Scientist: An arginine sits beside a patch of leucines and methionines on our target, a right-handed parallel beta-helix repeat-containing protein from Parabacteroides sp. AM58-2XD.

The target sequence, possibly a single domain, is: MVKAVTYTHAQVADVPRVGDVMELVEIKTLKPVRTYQVVAVSHQRPATSSQVTFSDNLPADFENYYLMNITKLPRLEFENSFINSHLARGILVKTRSVLINNNVFRNGTGTAVHVGAEASWHEGTHAKDVVITNNVMMGCGNGAGGQGGASGIAVIIDADDTGSSYLHDRIRIENNLIMGEGNPCGIYIGNADHVLLKQNRVLQCQKEYMVHSVNNLSVVK

The starting minibinder is: SSASEDIAKQLVSDFKAFAENSKKIIEIESVEVKVGDDTVKLKIEYVQKTKNGQEITLNMEFEIIGDKLYLKEFKAKRKAIKKSS

Co-folded model of the target and the binder:
């Protein structure tokens, strides 16, 4: 009977709670497989360990997966801000329900906005309902933290077997002004479904955008 | 004209379109272009409006040499929050 996981934690608040919905994610692909509900939590002594019991048996090969608490995923709103000379990415998005609006990113070594989960950290999830609008991005993405060859915006999955998956969903990138420094592109989109690129302007890059494994792409000038 | 003049014209056009497509969030206040022998200097001032009625004035100074664009100055100033009663 394998219905429970022991969480080692700094604080009890970091542990899933009864009623939380956990998404089982395959490490190799970052694909969600199914969900579980937390049905019991037992805190042990010392208070750095808790046993969490789920609504069903975990897979026999659970070491190939991790659980993501989707009940507690934060909403992200980042607006009206100025990020100058950021080391690595200007902002890294690993959640759902995201608004990045009316910001200025300048001279960062990495891509200004990076959307994506990373399998090696067993943390984060595929993004959905992401809106990136009315931003100015200047001189980003040619150093440490550059992603997908993009100066301004990169939507990426970092997993061993991304194949032709479309894990990111409902991505709207509209009215961004991107001034690169010879980057391969201003915008890179990988492994996504329902993508709108609308009225973006890209200067000083080789291409406006590049895509890999994208379904339902709409490009509107 | 030279490549630097073409880049400046394109950048001015792109900023104007950016402001127009923002649906009143962004408004261009001024554009100043100075054409030199081997450089073009471009100053753009625009205002951003926030959901709370704040206005942020942005000043950007670009220098364009050949086919390369450089941001030389960037300033942002906030105005007091406007309240409707």
């Amino acid at each position: 009977m394998v219905k429970a996981v022991t969480y080692t934690h700094a604080q009890v608040a970091d542990v899933p709670r009864v009623g939380d919905v956990m998404e089982l994610v395959e490490i190799k692909t970052l694909k969600p497989v199914r969900t579980y509900q937390v049905v019991a939590v037992s805190h042990q002594r010392p208070a750095t360990s808790s046993q969490v019991t789920f609504s069903d048996n975990l897979p026999a090969d659970f070491e190939n997966y991790y659980l993501m608490n989707i009940t507690k995923l934060p909403r992200l709103e980042f607006e009206n801000s100025f990020i100058n000379s950021h080391l690595a990415r200007g902002i890294l998005v690993k959640t759902r329900s995201v608004l990045i609006n009316n910001n200025v990113f300048r001279n960062g070594t990495g891509t200004a906005v990076h959307v994506g989960a990373e399998a090696s950290w067993h943390e984060g999830t595929h993004a959905k309902d992401v809106v990136i609008t009315n931003n100015v991005m200047m001189g980003c993405g040619n150093g440490a933290g550059g992603q997908g060859g993009a100066s301004g915006i990169a939507v990426i999955i970092d997993a061993d077997d991304t194949g032709s998956s479309y894990l990111h969903d409902r991505i709207r990138i509209e009215n961004n002004l991107i001034m690169g420094e010879g980057n391969p592109c201003g915008i890179y989109i990988g492994n996504a479904d329902h993508v709108l690129l609308k009225q973006n302007r890209v200067l000083q890059c080789q291409k406006e955008y590049m895509v890999h494994s994208v379904n339902n792409l709409s490009v509107v000038k | 004209s030279s490549a630097s003049e073409d880049i400046a014209k394109q950048l001015v056009s792109d900023f104007k379109a950016f402001a127009e497509n923002s649906k009143k969030i962004i408004e261009i206040e001024s554009v100043e272009v100075k054409v030199g022998d081997d450089t073009v200097k471009l100053k753009i001032e625009y205002v951003q409006k926030t959901k709370n009625g704040q206005e942020i004035t942005l000043n950007m100074e670009f220098e364009i040499i050949g086919d390369k664009l450089y941001l030389k100055e960037f300033k942002a100033k906030r105005k007091a929050i406007k309240k409707s009663s």

Colleague: The binder meets it with a helix and several strands. All structures and outcomes here are computed, not measured. Each mutant builds on the best design so far, and only improvements carry forward.

Scientist: How would N21S/I25H/L69H fare? Binder Asn21 lies against target Asn175 and Gln199, Ile25 grazes Asn102 and Asn134, and Leu69 contacts Met179 and Gln204.

Colleague: Likely far worse, with no reliable pose. Shortening Asn21 or putting polar histidine beside target Met179 could be responsible.

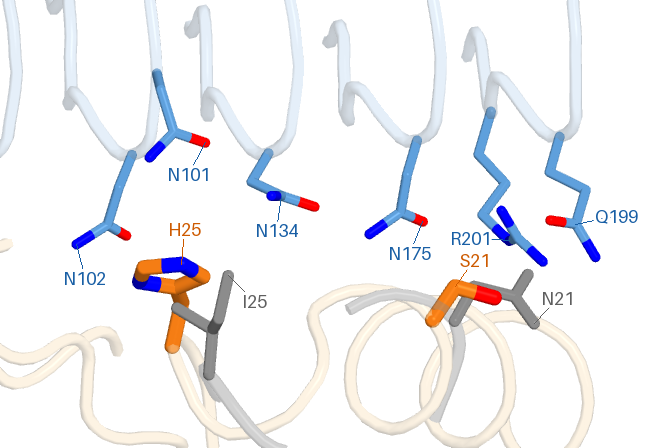
N21S and I25H near target Asn102, Asn134, Asn175 and Gln199, with old side chains gray, new ones orange and target residues blue. In every panel, a dashed line is a polar contact in that particular model; the description keeps to bonds found in a majority of the models.

Scientist: Is D14A/K49I/L71E tighter, looser or the same? Helix Asp14 meets target Arg201, while on the strands Lys49 brushes Asn102 and Leu71 covers Arg106 and Met138.

Colleague: Much looser, by prediction. The binder shifts, Ala14 meeting target Val136, Glu71 pairing with Arg106, and Ile49 making no lasting contact. The salt bridge may not repay the lost packing on Met138.

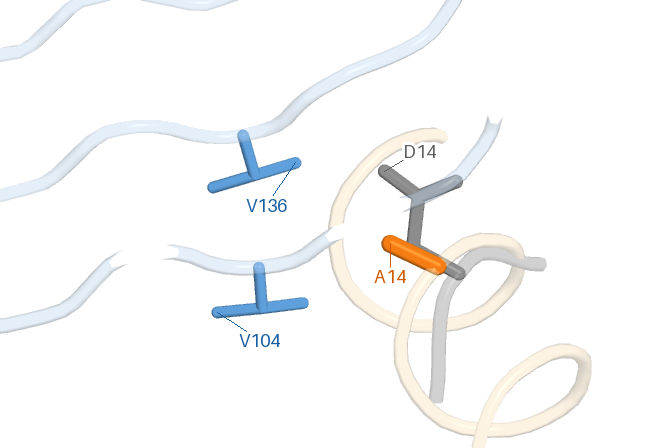
D14A near target Val104 and Val136, with the old binder overlaid on the new pose.

Scientist: Does I7T/Q48K/K68G damage the interface? Binder Ile7 and Lys68 skim target Gln204, and strand residue Gln48 hydrogen-bonds to Asn102.

Colleague: Yes, binding likely suffers badly. Lys48 bonds to the target backbone at Ser81 and Asn102, but Thr7 and Gly68 disengage, and packing on Phe82 and Met179 is reduced. Glycine may loosen its strand.

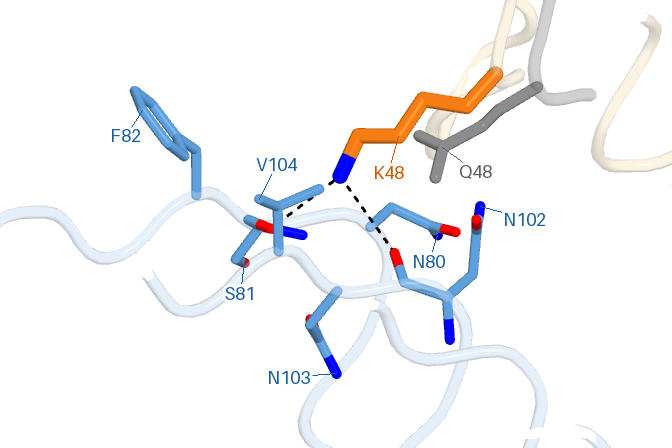
Q48K near target Ser81, Asn102 and Val104.

Scientist: How would S4A/V33K/K49R compare? Binder Ser4 and Val33 have no stable partner, and Lys49 brushes target Asn102.

Colleague: Probably far worse, and no pose is dependable. The contacts don't explain it, though losing a strand valine might disturb the fold.

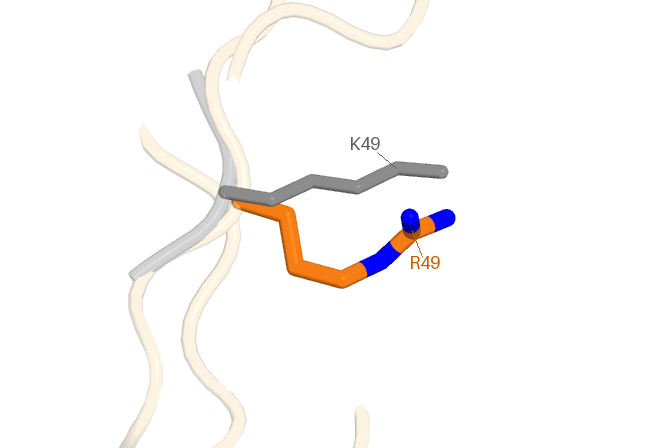
K49R, overlaid on the earlier pose.

Scientist: Your verdict on K68Q/A76D/R78S? Along one binder strand, Lys68 skims target Gln204, Ala76 touches Phe82, and Arg78 bonds to Asn80's backbone.

Colleague: Predicted much looser, without a settled pose. Aspartate may sit poorly against an aromatic ring, and serine probably lacks arginine's reach.

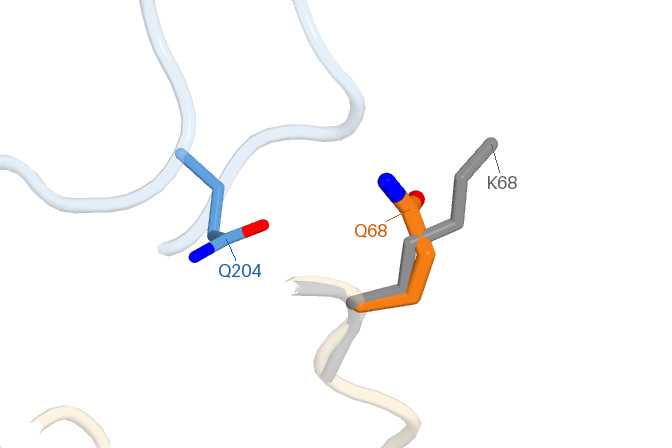
K68Q near target Gln204, overlaid on the earlier pose.

Scientist: Does N21A/I56V/F74K hurt? Binder Asn21 meets target Asn175 and Gln199, Ile56 touches Phe82, and Phe74 covers Val104 and Arg106.

Colleague: Yes, likely severely, leaving the placement uncertain. Lysine beside target Arg106 could be repelled, and the other replacements shorten contacting side chains.

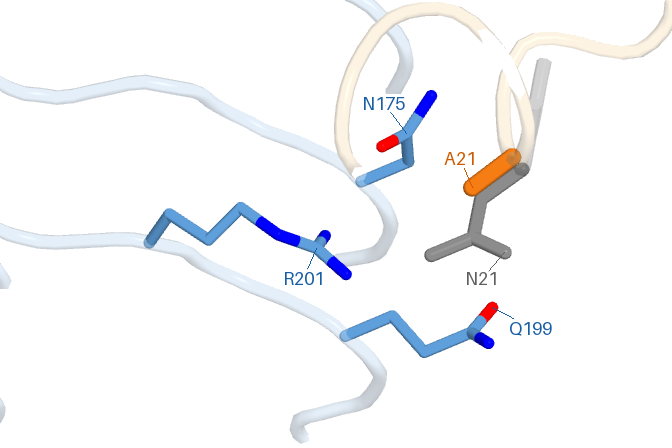
N21A near target Asn175, Gln199 and Arg201.

Scientist: How would D14A/M60Y/F74L fare? Binder Asp14 meets target Arg201, strand residue Met60 touches Met138, and Phe74 covers Val104 and Arg106.

Colleague: Likely better, so it becomes the best design so far. Tyr60 lies against target Met138, while Ala14 and Leu74 make only light contacts. An aromatic ring suits methionine, and leucine may make room for it, but no replacement earns the credit alone.

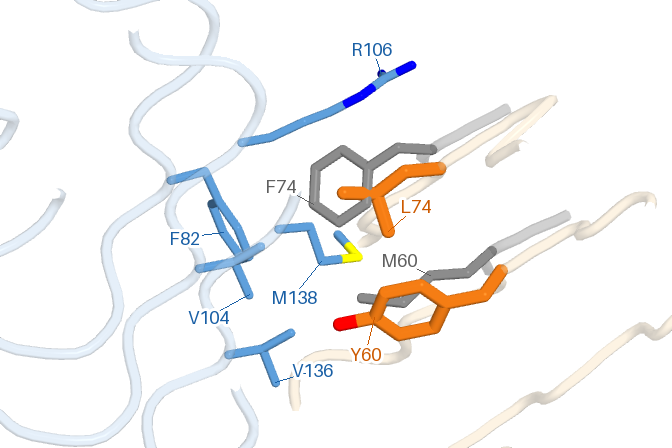
F74L and M60Y near target Val104, Arg106 and Met138.

Scientist: Tighter or looser with F15E/F18N/S22Y? On the binder helix, Phe15 covers target Leu177 and Met179. Phe18 nestles among Asn134, Asn135, Val136, Asn175 and Leu177, and Ser22 grazes Asn134 and Asn175.

Colleague: Expected to be far looser, with no trustworthy pose. Polar replacements for both rings probably strip the hydrophobic patch of its cover.

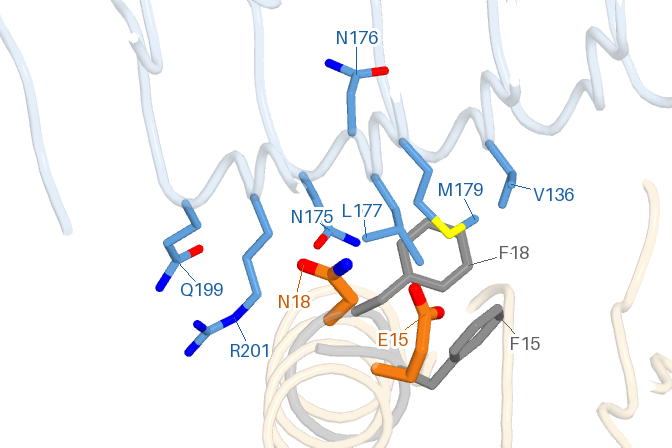
F18N and F15E near target Val136, Leu177 and Met179, overlaid on the earlier pose.

Scientist: Does N21A/S22L harm binding? Binder Asn21 now hydrogen-bonds to target Gln199, and Ser22 grazes Asn134 and Asn175.

Colleague: Yes, probably greatly, and the pose is unresolved. Alanine cannot make that bond, and leucine may crowd the asparagines.

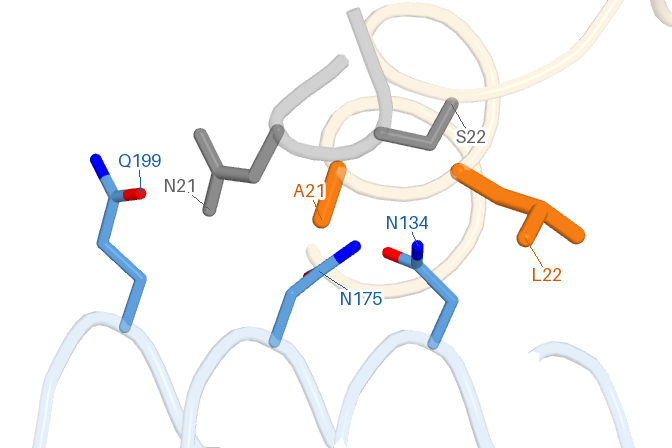
N21A and S22L near target Asn134, Asn175 and Gln199, overlaid on the earlier pose.

Scientist: How would F18S/Q48N/T50S do? Binder Phe18 sits by target Val136 and Leu177, Gln48 now bonds to Asn102's backbone, and Thr50 touches Asn80.

Colleague: Likely far worse, with no convincing placement. Every side chain shrinks, and losing the ring is plausibly costliest.

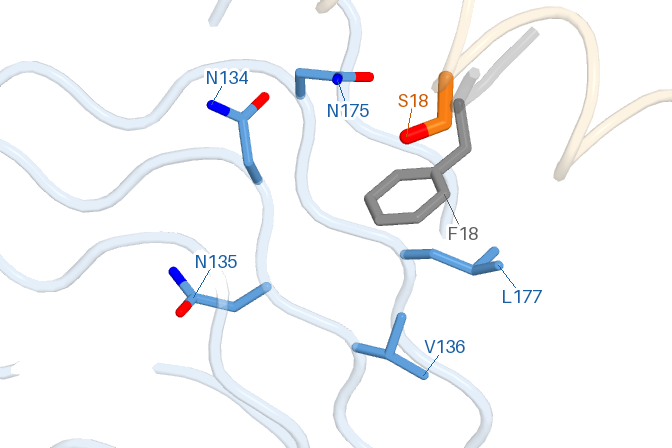
F18S near target Val136, Asn175 and Leu177, overlaid on the earlier pose.

Scientist: What is the verdict on F18L/Q48R/L71F? Binder Phe18 and Gln48 have those same partners, and Leu71 covers target Arg106 and Met138.

Colleague: Predicted looser. Leu18 keeps target Asn134 and Asn175 but loses Asn135, Val136 and Leu177, suggesting it is too small. Phe71 retains leucine's partners. Arg48 adds a bond to Asn80's backbone, while binder Arg78 loses its own.

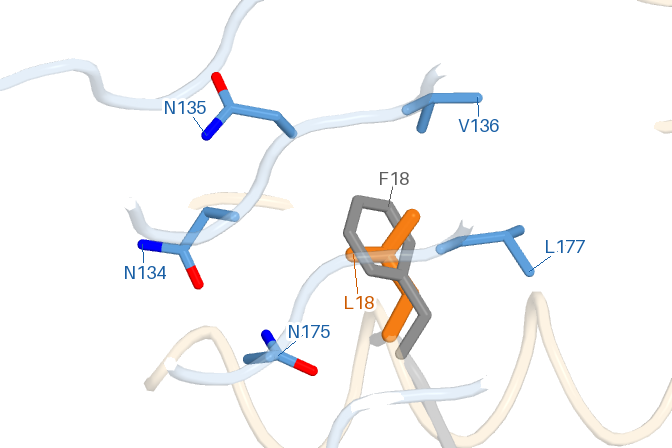
F18L near target Asn134, Val136, Asn175 and Leu177.

Scientist: Is Q10W/S13D/K51N damaging? Helix residues Gln10 and Ser13 graze target Leu203 and Arg201 respectively, and loop residue Lys51 pairs with Glu79.

Colleague: Yes, binding likely suffers heavily. Trp10 spreads over target Leu177, Arg201, Val202 and Leu203, Asp13 finds no partner, and Asn51 hydrogen-bonds to Glu79. The added packing may not offset the lost salt bridge.

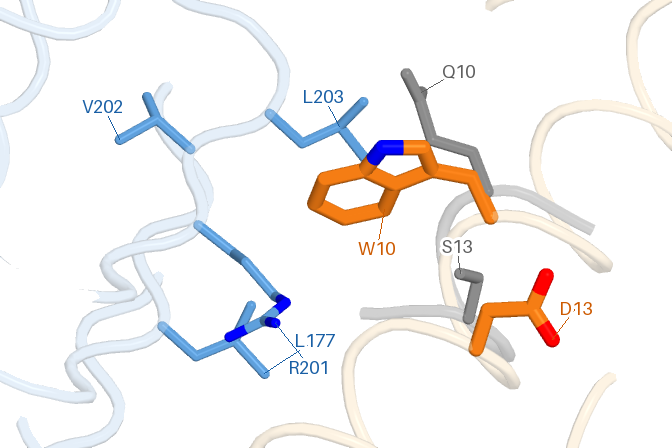
Q10W and S13D near target Leu177, Arg201, Val202 and Leu203.

Scientist: How would Q10E/A17D fare? Binder Gln10 grazes target Leu203, and Ala17, further along the helix, rests against Arg201.

Colleague: Likely better, and both carry forward into the best design so far. Glu10 lies against target Leu203, and Asp17 forms a salt bridge with Arg201. That charge pairing plausibly helps, though neither replacement appears alone.

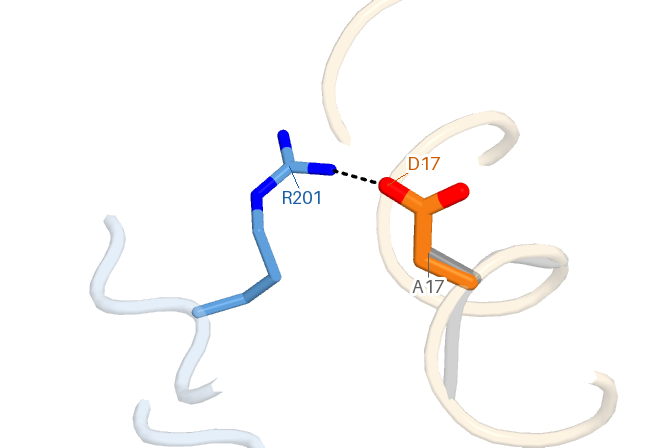
A17D beside target Arg201.

Scientist: Tighter, looser or the same for S22A/K24I? Binder Ser22 grazes target Asn134 and Asn175, and loop residue Lys24 has no stable partner.

Colleague: Looser, as modelled. Their own contacts hardly change, but binder Phe18 loses packing on target Asn135 and Asn175, and Gln48 loses its bond to Asn102. Despite new contacts elsewhere, the helix may sit less well.

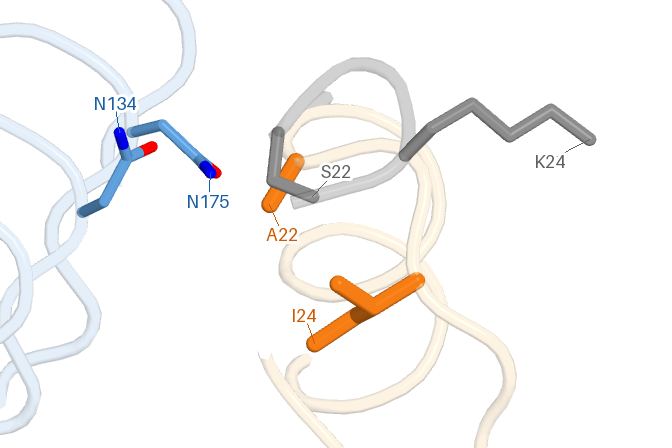
S22A and K24I near target Asn134 and Asn175.

Scientist: Does S22A/K24I/T50S hurt? It repeats that pair and also replaces binder Thr50, which touches target Asn80.

Colleague: Yes, predicted binding falls far, further than with the pair alone. Ser50 leaves target Asn80, binder Lys51 loses salt bridges to Glu77 and Glu79, and Arg78 loses its backbone partner. Threonine's methyl group may steady this region.

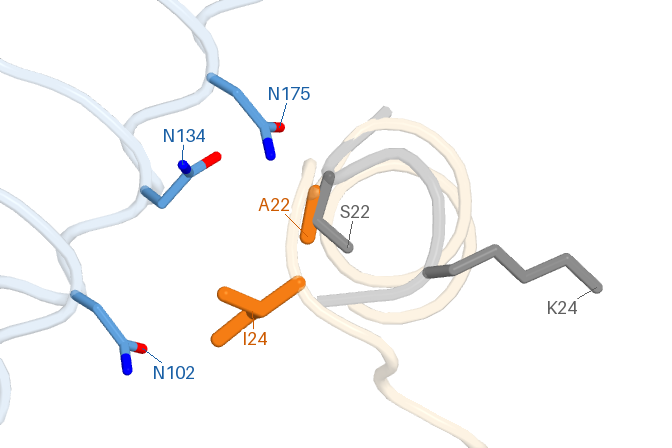
S22A and K24I near target Asn102, Asn134 and Asn175.

Scientist: How would I56M/L58F compare? These binder strand residues now only brush target Asn80 and Val104 respectively.

Colleague: Likely on par, so neither is kept. Phe58 reaches target Phe82 and Val104, Met56 disengages, and binder Lys51 loses its salt bridges. Gains and losses may cancel.

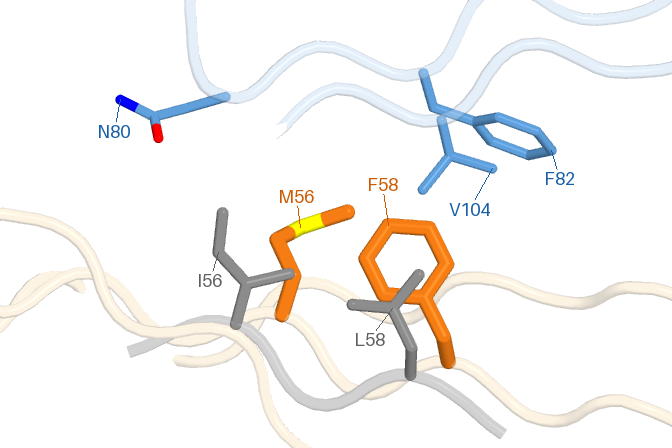
L58F and I56M near target Asn80, Phe82 and Val104.

Scientist: Your verdict on N21Y/K51N? Binder Asn21 bonds to target Gln199, and Lys51 pairs with Glu77 and Glu79.

Colleague: Predicted looser. Tyr21 touches target Asn175 and Gln199 without the hydrogen bond, Asn51 only skims Glu79, and binder Asp17 loses its salt bridge. Packing seemingly cannot substitute for these polar pairings.

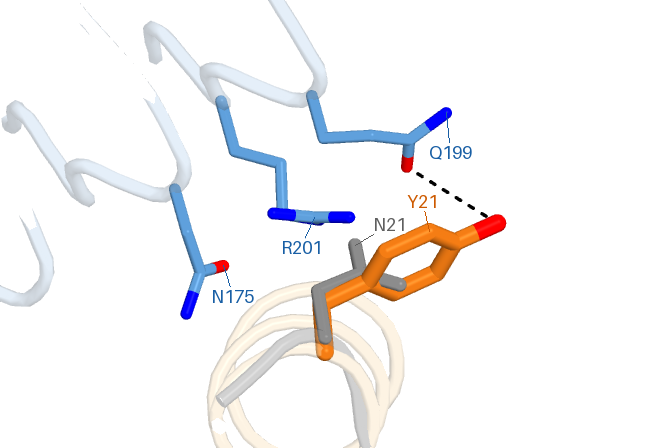
N21Y near target Asn175, Gln199 and Arg201.

Scientist: Does F18L/Q48E/L58I damage the interface? Binder Phe18 sits by target Val136 and Leu177, Gln48 bonds to Asn102's backbone, and Leu58 brushes Val104.

Colleague: Yes, likely severely, with no credible pose. Leucine may again underfill the site, and glutamate cannot donate a hydrogen bond as glutamine does.

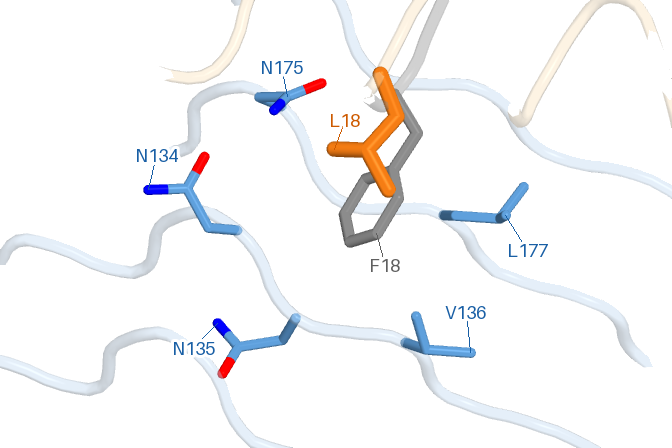
F18L near target Val136, Asn175 and Leu177, overlaid on the earlier pose.

Scientist: Which design is best overall?

Colleague: The one carrying Q10E/D14A/A17D/M60Y/F74L, confidently placed and predicted to bind better than the start.

Its sequence is: SSASEDIAKELVSAFKDFAENSKKIIEIESVEVKVGDDTVKLKIEYVQKTKNGQEITLNYEFEIIGDKLYLKELKAKRKAIKKSS

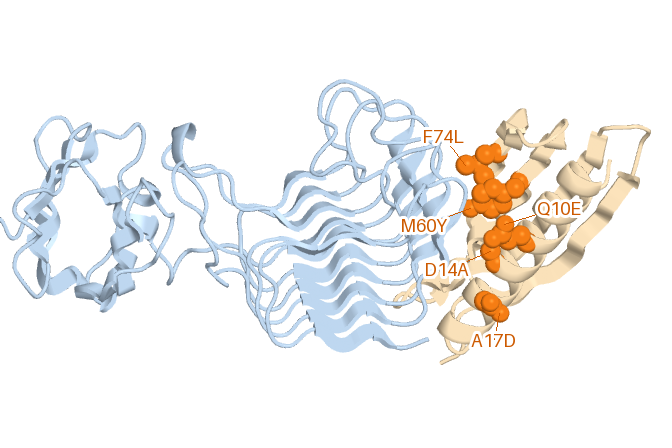
The final complex, with the target pale blue, the binder pale orange and changed side chains as orange spheres.

Scientist: What does this target want from a binder?

Colleague: The predictions favor a hydrophobic center. Binder Phe15 and Phe18 cover target Val136, Leu177 and Met179, while Tyr60, Phe62 and Leu71 gather around Met138.

Around that, they favor well-placed polar partners: binder Asp17 for target Arg201, Asn21 for Gln199, and Lys51 for Glu77 and Glu79. Binder Gln48 and Arg78 bond to the target backbone, and Thr50 rests on Asn80.

They disfavor shrinking Phe18 or Thr50, replacing Asn21, putting charges against the hydrophobic center, and trading polar pairings for bulk. Most replacements come in groups, so these individual preferences remain inferences.